The target is L-threonylcarbamoyladenylate synthase from Candidatus Saccharibacteria, an enzyme that makes a precursor for tRNA modification. Its site consists mostly of loops, bordered by strands and helices, and mixes basic side chains with nonpolar patches.

Target sequence: MPQLFTSVNNDELINILNGGGIGVLPTDTVYGLVARAADPAVIQKMYDTKKRASQPGTLIASSINDLAKLGLDSNQLSLAAKFWPGQISVVVNADNVATYLKQTRDNLAVRIPDDPSLSRLLAQTGPLMTTSANVPGRPISSTITEAKAYFGDKVDFYVDGGTITNNQPSTIIGLDEHANIIIFRRGAVDIDRLFTK

The binder is an antibody Fv, with VH, VL and the target each numbered sequentially.

Starting design: VH: EVQLQQSGPELVKPGASVKISCKASGYTSTDSDMNWVKQSHGKNLEWIGLIEEIFGQTRYNQKFKGKATLTVDKSSRTAYMELLSLTSEDSAVYYCARPGLEQEDPFVWGAGTTVTVSS VL: DIQMTQTTSSLSASLGDRVTISCRASQDIKGNLHWYQQKPDGTVNLLIFYADYLQSGVPSRFSGSGSGTDYSLTISNLEQEDIATYFCQQVYRDPYTFGGGTKLEIK

Computed backbone of the complex, before any changes:
Amino acid sequence: MPQLFTSVNNDELINILNGGGIGVLPTDTVYGLVARAADPAVIQKMYDTKKRASQPGTLIASSINDLAKLGLDSNQLSLAAKFWPGQISVVVNADNVATYLKQTRDNLAVRIPDDPSLSRLLAQTGPLMTTSANVPGRPISSTITEAKAYFGDKVDFYVDGGTITNNQPSTIIGLDEHANIIIFRRGAVDIDRLFTK
Amino acid sequence: EVQLQQSGPELVKPGASVKISCKASGYTSTDSDMNWVKQSHGKNLEWIGLIEEIFGQTRYNQKFKGKATLTVDKSSRTAYMELLSLTSEDSAVYYCARPGLEQEDPFVWGAGTTVTVSS
Amino acid sequence: DIQMTQTTSSLSASLGDRVTISCRASQDIKGNLHWYQQKPDGTVNLLIFYADYLQSGVPSRFSGSGSGTDYSLTISNLEQEDIATYFCQQVYRDPYTFGGGTKLEIK
Repeated sequence: MPQLFTSVNNDELINILNGGGIGVLPTDTVYGLVARAADPAVIQKMYDTKKRASQPGTLIASSINDLAKLGLDSNQLSLAAKFWPGQISVVVNADNVATYLKQTRDNLAVRIPDDPSLSRLLAQTGPLMTTSANVPGRPISSTITEAKAYFGDKVDFYVDGGTITNNQPSTIIGLDEHANIIIFRRGAVDIDRLFTK
Repeated sequence: EVQLQQSGPELVKPGASVKISCKASGYTSTDSDMNWVKQSHGKNLEWIGLIEEIFGQTRYNQKFKGKATLTVDKSSRTAYMELLSLTSEDSAVYYCARPGLEQEDPFVWGAGTTVTVSS
Repeated sequence: DIQMTQTTSSLSASLGDRVTISCRASQDIKGNLHWYQQKPDGTVNLLIFYADYLQSGVPSRFSGSGSGTDYSLTISNLEQEDIATYFCQQVYRDPYTFGGGTKLEIK
């Protein structure tokens, strides 16, 4: 039976994640299905549960240093730092990242969330791989009831953060060799306003 | 509404190559994969491979490596498949298919492109 | 490669019947299975994705079930427009292989 929580600020939740549990929790964008990035078998379990065979999720972390330790390109992370904490994911070169994280890709979308409680969790667990809490092709969960309809007992926990009313995923961008912004997905952040002051 | 418009039928000689197109329109997301499927004699379906719309990265069925080359033109939202060194075994109907991996976009197949290899 | 087997290549049924089409994978595919309908004119439509999710716009008389290696497509209350060939496809591991198809006819 999955364990139920009402906050990401919980030591028992941290213990489940560090022990190899997967589950659903609220982020600063959408409900996400999450797993600890350092655990290859747990990441595979999460991808199987999501039914996500080819496309990796987004890494979230409490710091750039934690992302760099996974093998992500430190120069690109430094350039991306100006967007964080925030709801913008930046695609970073992942040539030196283990295959289990990036699946078929040569890069990964990464983010430092704008959520102090989630950031405190991430400081204790290390980076988490996250995907939206849905089956691909169906709506992203806006409540834990909807997430339970998708995943049932296949996960170890659910964190009920209420109803997420602005259910848009992060904006995804890339940086070219001159640090210019390339927009890959428009989402929670209006990237055009970031180009203007 | 998402639509996949494939190029018209091709009659080609053995040893030639052919490039067929699949133009996507009406979709709201750019982060899906364009798949290509071969149907021989109106029966067997074979997955040829896919190309990621955003990053252009390809994955091929090993059986079709060296036979098929997948590309995408992001500005026109058009995917292409080139078939090389054609033989009679390449005569088939070729479909493109775009999954609705994100919400709001349906899973769509093109109408198919018939390739006939004849001397 | 994961082999997908549809042991029934052809079947015949009456209007209003309940029809079940089976698909078996050579290994556990974790519910990563799609069902397609190909009409006689060659048109292909997705019916069911990830074993049991109904595609938008598909009639509710279509349903999918199964897990592990064994999957089924069910058509309740068969209609004339359901004359087609039905294919399963696994989307778990490359290459994304198809079953051999089951041709459905109305007698």

All complexes described here are models, and every binding outcome is a prediction drawn from them. At the start, VH CDR-H2 lies against the target's Arg105 and Phe184, while CDR-H3 and VL CDR-L2 meet its Val135 to Pro139 loop. Each mutant is built on the best design so far, the incumbent, and compared with it.

With VL F49Y/Y53F/L54N, computed binding goes down sharply. In the incumbent, VL Phe49 rests on the target's Gly137 and Arg138, VL Tyr53 covers Val135 and Arg138, and the backbone of VL Leu54 hydrogen-bonds to Arg138. The mutant has no reliable pose, so its contacts cannot be read. Adding or removing a hydroxyl looks conservative, but these edits all converge on one target arginine and may disturb the fit around it.

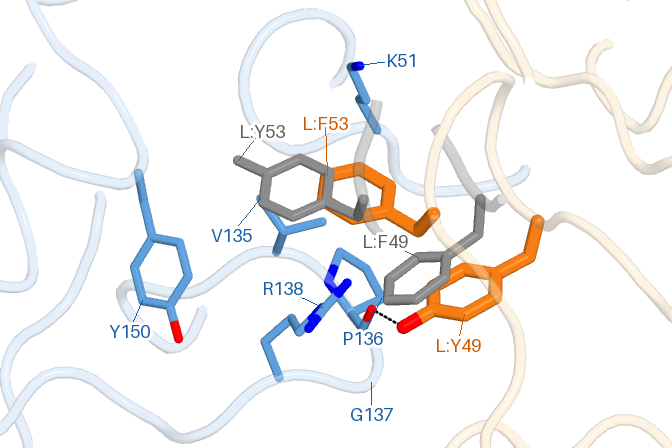
VL F49Y and Y53F near the target's Val135 to Arg138, with old side chains gray, new ones orange and target residues blue. Here and below, any dashes link polar atoms that lie close in one sampled model; some don't hold up in repeat predictions, and the text doesn't count them.

The VH F55W/VL F49G mutant is a far poorer predicted binder. VH Phe55 ordinarily sits against the target's Val91, Arg105 and Phe184, where tryptophan would need more room. Glycine at VL 49 removes the ring that covered Gly137 and Arg138. No convincing pose emerges, and either edit could be responsible.

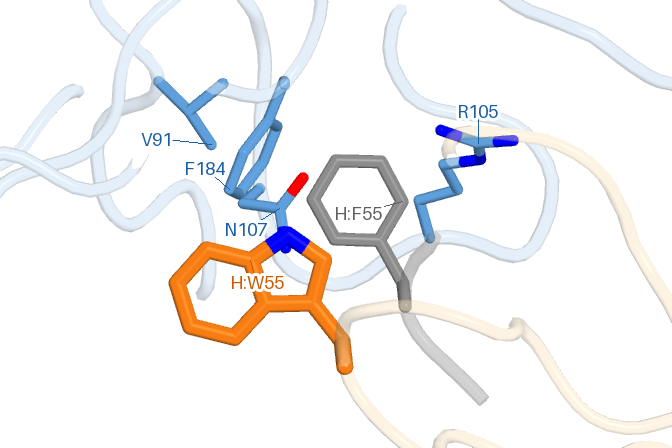
VH F55W with the target's Val91, Arg105, Asn107 and Phe184.

VH S29F/E52D/I54L underperforms badly in silico. VH Ser29 has no lasting target contact, but VH Glu52 forms a salt bridge with the target's Arg105, and VH Ile54 leans on Phe184. Aspartate keeps the charge with less reach, while leucine keeps the volume with different branching. Either might spoil the fit, as might the bulky new phenylalanine, though the mutant's placement is too uncertain to tell.

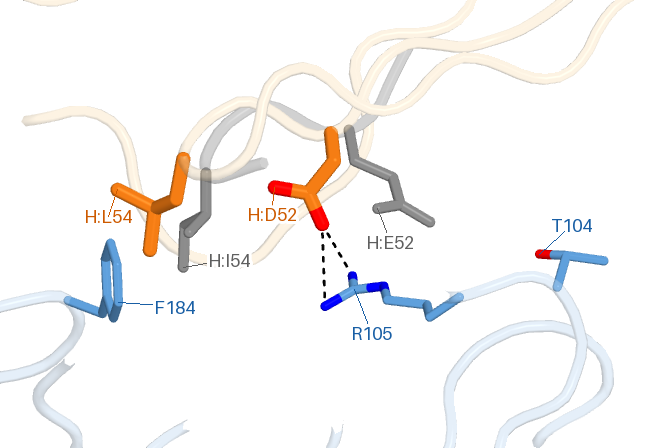
VH E52D and I54L beside the target's Thr104, Arg105 and Phe184.

For VH D31V/VL Y53L, predicted binding is much weaker. VH Asp31 only grazes the target's Arg185, yet valine removes a negative charge near a basic surface. Leucine at VL 53 gives up the flat ring that lay on Val135 and Arg138. Both are plausible costs, but the model settles on no pose that could distinguish them.

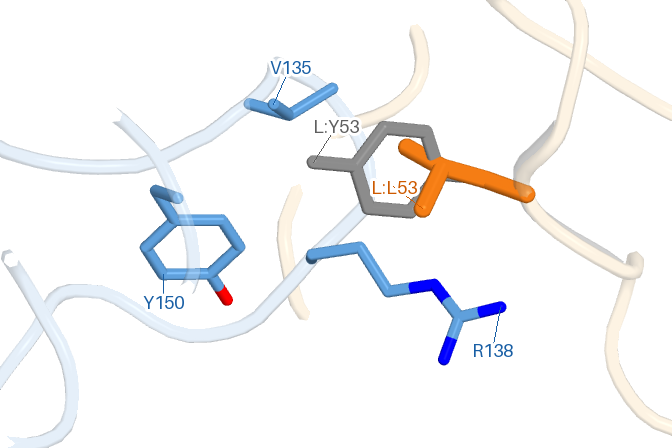
VL Y53L, laid onto the earlier design's pose, with the target's Val135, Arg138 and Tyr150.

VH F55N/Q57T is far inferior by the score. Asparagine puts a small polar group where VH Phe55 met the target's nonpolar Val91 and Phe184. Threonine is shorter than VH Gln57, which lay along Arg105 and hydrogen-bonded to the Thr104 backbone. Lost coverage of this patch is a reasonable guess, although there is no dependable pose to confirm it.

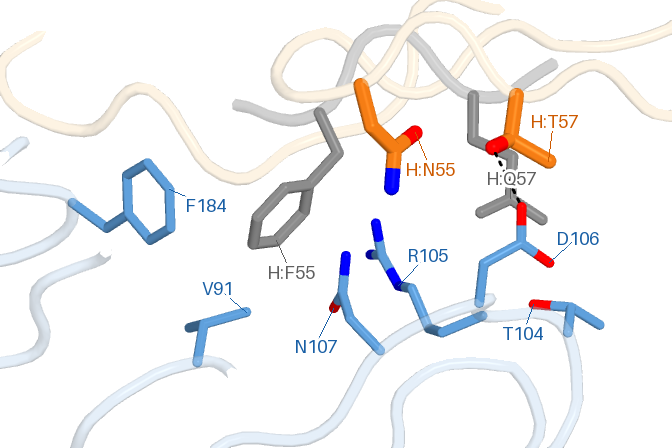
VH F55N and Q57T near the target's Val91, Thr104 to Asn107 and Phe184.

With VL G31E/N32S, computed binding goes up. In CDR-L1, Gly31 hardly reached the target's Lys51, and Asn32 pressed against it. Now Glu31 brushes Lys51 and Lys154, Ser32 makes no steady contact, and neighboring VL Lys30 settles against the target's Asp48. An acid near these lysines may help electrostatically, though the edits are not tested separately. This mutant becomes the incumbent.

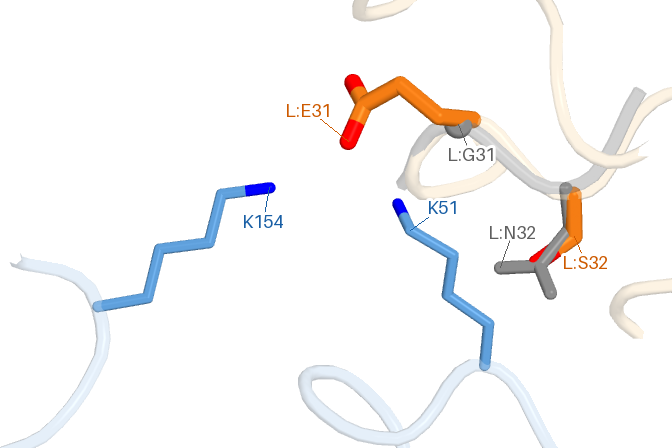
VL G31E and N32S with the target's Lys51 and Lys154.

VH Q103S/D105E with VL R93K outperforms the incumbent in silico. In CDR-H3, Ser103 skims the target's Gly137 and Arg138 just as Gln103 did, and position 105 stays out of contact. VL Lys93 loses the arginine's faint touch on the target's Gln44. Elsewhere, the VL Leu54 backbone regains its hydrogen bond to Arg138. The edited residues' own contacts do not explain the gain, but all three edits are carried forward.

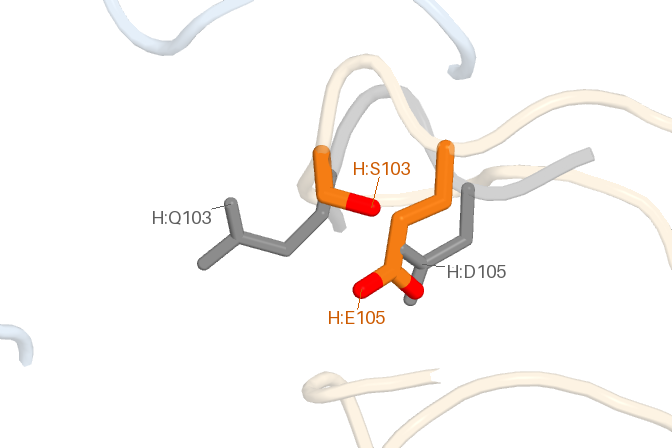
VH Q103S and D105E, with no target residue close enough to be drawn.

VH S32A/P99F is a better predicted binder. Ala32 gives up the serine's marginal contact with the target's Gln55. In CDR-H3, Pro99 had no steady partner, whereas Phe99 lies on the target's Pro136 and Gly137. Proline and glycine offer an aromatic ring a good surface, which may account for the gain, although alanine could contribute.

The change also spreads. VH Glu52 gains a hydrogen bond to Gln55, VH Phe55 reaches Ile172, and VH Lys74 bonds to the Phe184 backbone. In exchange, VH Arg59 loses its hydrogen bond to Ser54 and VH Glu102 its salt bridge to Arg52. Both edits join the incumbent.

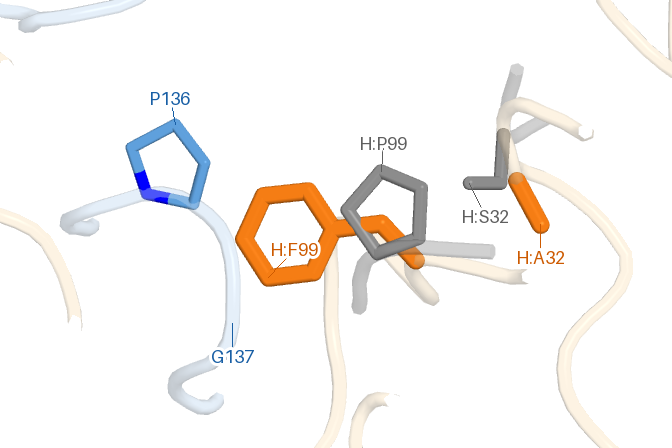
VH P99F and S32A, shown with the target's Pro136 and Gly137.

VH I54V/T58P/E104D leaves predicted binding about level. The smaller Val54 still meets the target's Phe184 but lets go of Arg185, and position 58 remains out of contact. Asp104 stays on Pro139 while losing the glutamate's salt bridge to Arg138. A new backbone hydrogen bond between VH Ser103 and Arg138 may offset these losses. The incumbent stays.

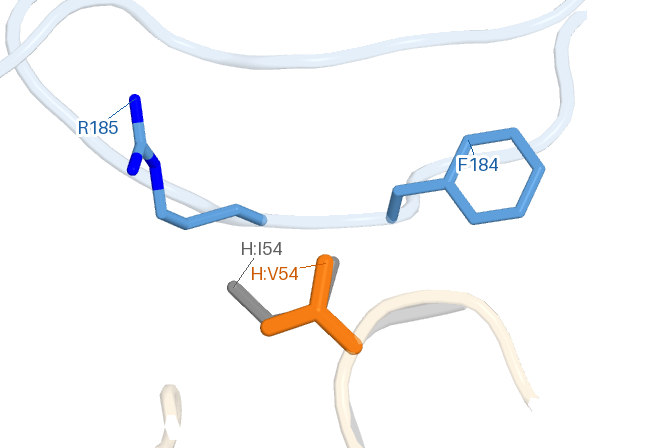
VH I54V beside the target's Phe184 and Arg185.

With VH Q57H/F107G, computed binding goes down steeply. VH Gln57 lay against the target's Arg105, but His57 only grazes Asp106 and Asn107. The pose shifts: VH Asp33 and Glu52 pick up contacts with Arg105, while VH Phe55 loses that residue, VH Ile54 loses Arg185, and Glu52 loses its bond to Gln55. Neither residue at VH 107 steadily touches the target, so any harm from glycine is probably indirect, perhaps through a less well supported CDR-H3.

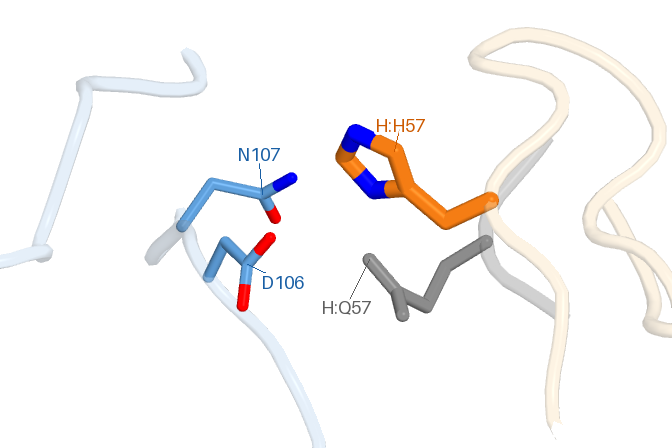
VH Q57H near the target's Asp106 and Asn107, with the old binder laid onto the new pose.

VL Y53S/Y92H is inferior by the score. Ser53 scarcely reaches the target's Arg138 and leaves Val135. His92 merely brushes Ala53, whereas the tyrosine rested on Asp48 and hydrogen-bonded to it. VL Lys30 also slips off Asp48, and VL Tyr50 off Val135. A backbone hydrogen bond gained between VH Gly100 and Gly137 apparently cannot make up for the shorter side chains.

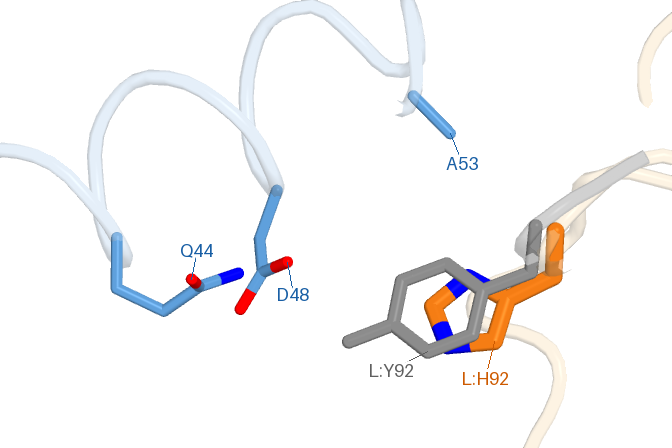
VL Y92H with the target's Gln44, Asp48 and Ala53.

VH R59H/L101K performs about equally in silico. Like the arginine, His59 meets the target's Ser54, and it trades packing on Thr104 for a hydrogen bond. Lys101 retains the leucine's backbone bonds to Asn134 and Gly137, which may explain the tolerance there. Its side chain bonds to Gln55 but brings positive charge close to Arg52, and VH Glu52 loses its own bond to Gln55. The effects seem to cancel, and neither edit is kept.

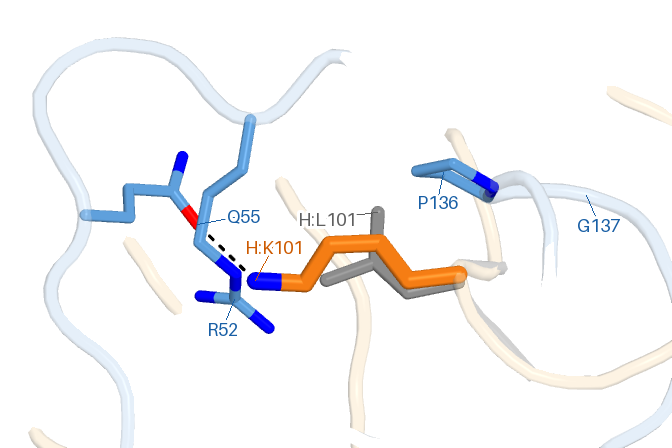
VH L101K with the target's Arg52, Gln55, Pro136 and Gly137.

For VH D33I/E52D, predicted binding is far weaker. Ile33 touches the target's Gln55 but cannot hydrogen-bond as the aspartate did. VH Asp52 falls short of both Gln55 and Arg105, losing the glutamate's hydrogen bond and salt bridge. Contacts of VH Ile54, Lys74 and Phe99 also erode, while VH Gln57, Leu101 and Glu102 gain others. Both mutants carrying E52D fare badly, suggesting that reach matters here, though neither isolates it.

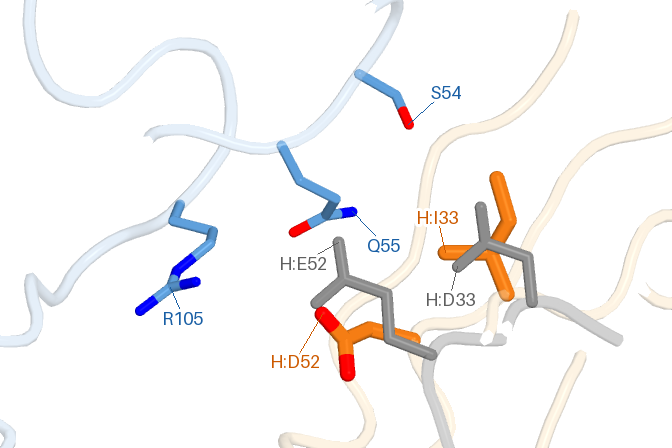
VH E52D and D33I beside the target's Ser54, Gln55 and Arg105.

VH I54Y/F55W with VL Y50V underperforms by a wide margin in silico. VH Tyr54 keeps the target's Phe184 but exchanges Arg185 for Ile182, and VH Trp55 exchanges Ile172 for Asn107. VL Val50 still touches Lys51 and Val135, yet loses Pro136 and the tyrosine's hydrogen bond to the Lys51 backbone. VH Phe99 comes off Pro136 and Gly137 and VH Lys74 loses its bond, although VH Glu102 recovers Arg52. Extra bulk in CDR-H2, the missing VL ring, or both may unseat the interface.

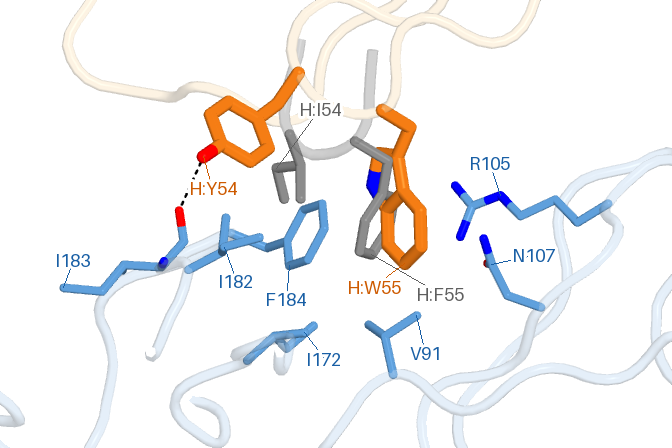
VH F55W and I54Y among the target's Val91, Arg105, Asn107, Ile172 and Ile182 to Phe184.

The best design overall carries VH S32A/P99F/Q103S/D105E and VL G31E/N32S/R93K. It is a far better predicted binder than the start, with a confidently modeled interface.

Final design: VH: EVQLQQSGPELVKPGASVKISCKASGYTSTDADMNWVKQSHGKNLEWIGLIEEIFGQTRYNQKFKGKATLTVDKSSRTAYMELLSLTSEDSAVYYCARFGLESEEPFVWGAGTTVTVSS VL: DIQMTQTTSSLSASLGDRVTISCRASQDIKESLHWYQQKPDGTVNLLIFYADYLQSGVPSRFSGSGSGTDYSLTISNLEQEDIATYFCQQVYKDPYTFGGGTKLEIK

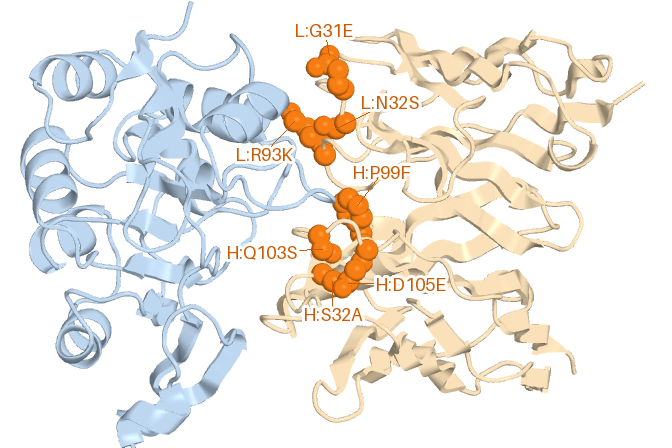
The whole final complex, with the target pale blue, the binder pale orange and side chains that differ from the start as orange spheres.

Because edits came in groups, advice on single positions is inferred. The predictions favor aromatic cover for the target's Val135 to Arg138 loop, from VH Phe99 and VL Phe49, Tyr50 and Tyr53, together with backbone hydrogen bonds from VH 101 and VL 54. Around Phe184 they favor phenylalanine at VH 55 and a compact branched residue, isoleucine or valine, at VH 54.

They also favor acids facing the site's basic residues. In the final model, VH Glu52 pairs with Arg105, VH Asp31 with Arg52, VH Glu102 with Arg185, VH Glu104 with Arg138 and VL Glu31 with Lys51. VH Asp33 and VL Tyr92 supply hydrogen bonds to Gln55 and Asp48, and VH Gln57 lies along Arg105.

VH 58, 59, 101 and 104 appear to allow some variation. The changes to avoid, on these predictions, are stripping the contacting rings, enlarging VH 54 and 55, shortening VH Glu52, replacing VH Gln57, and swapping interface acids for nonpolar side chains.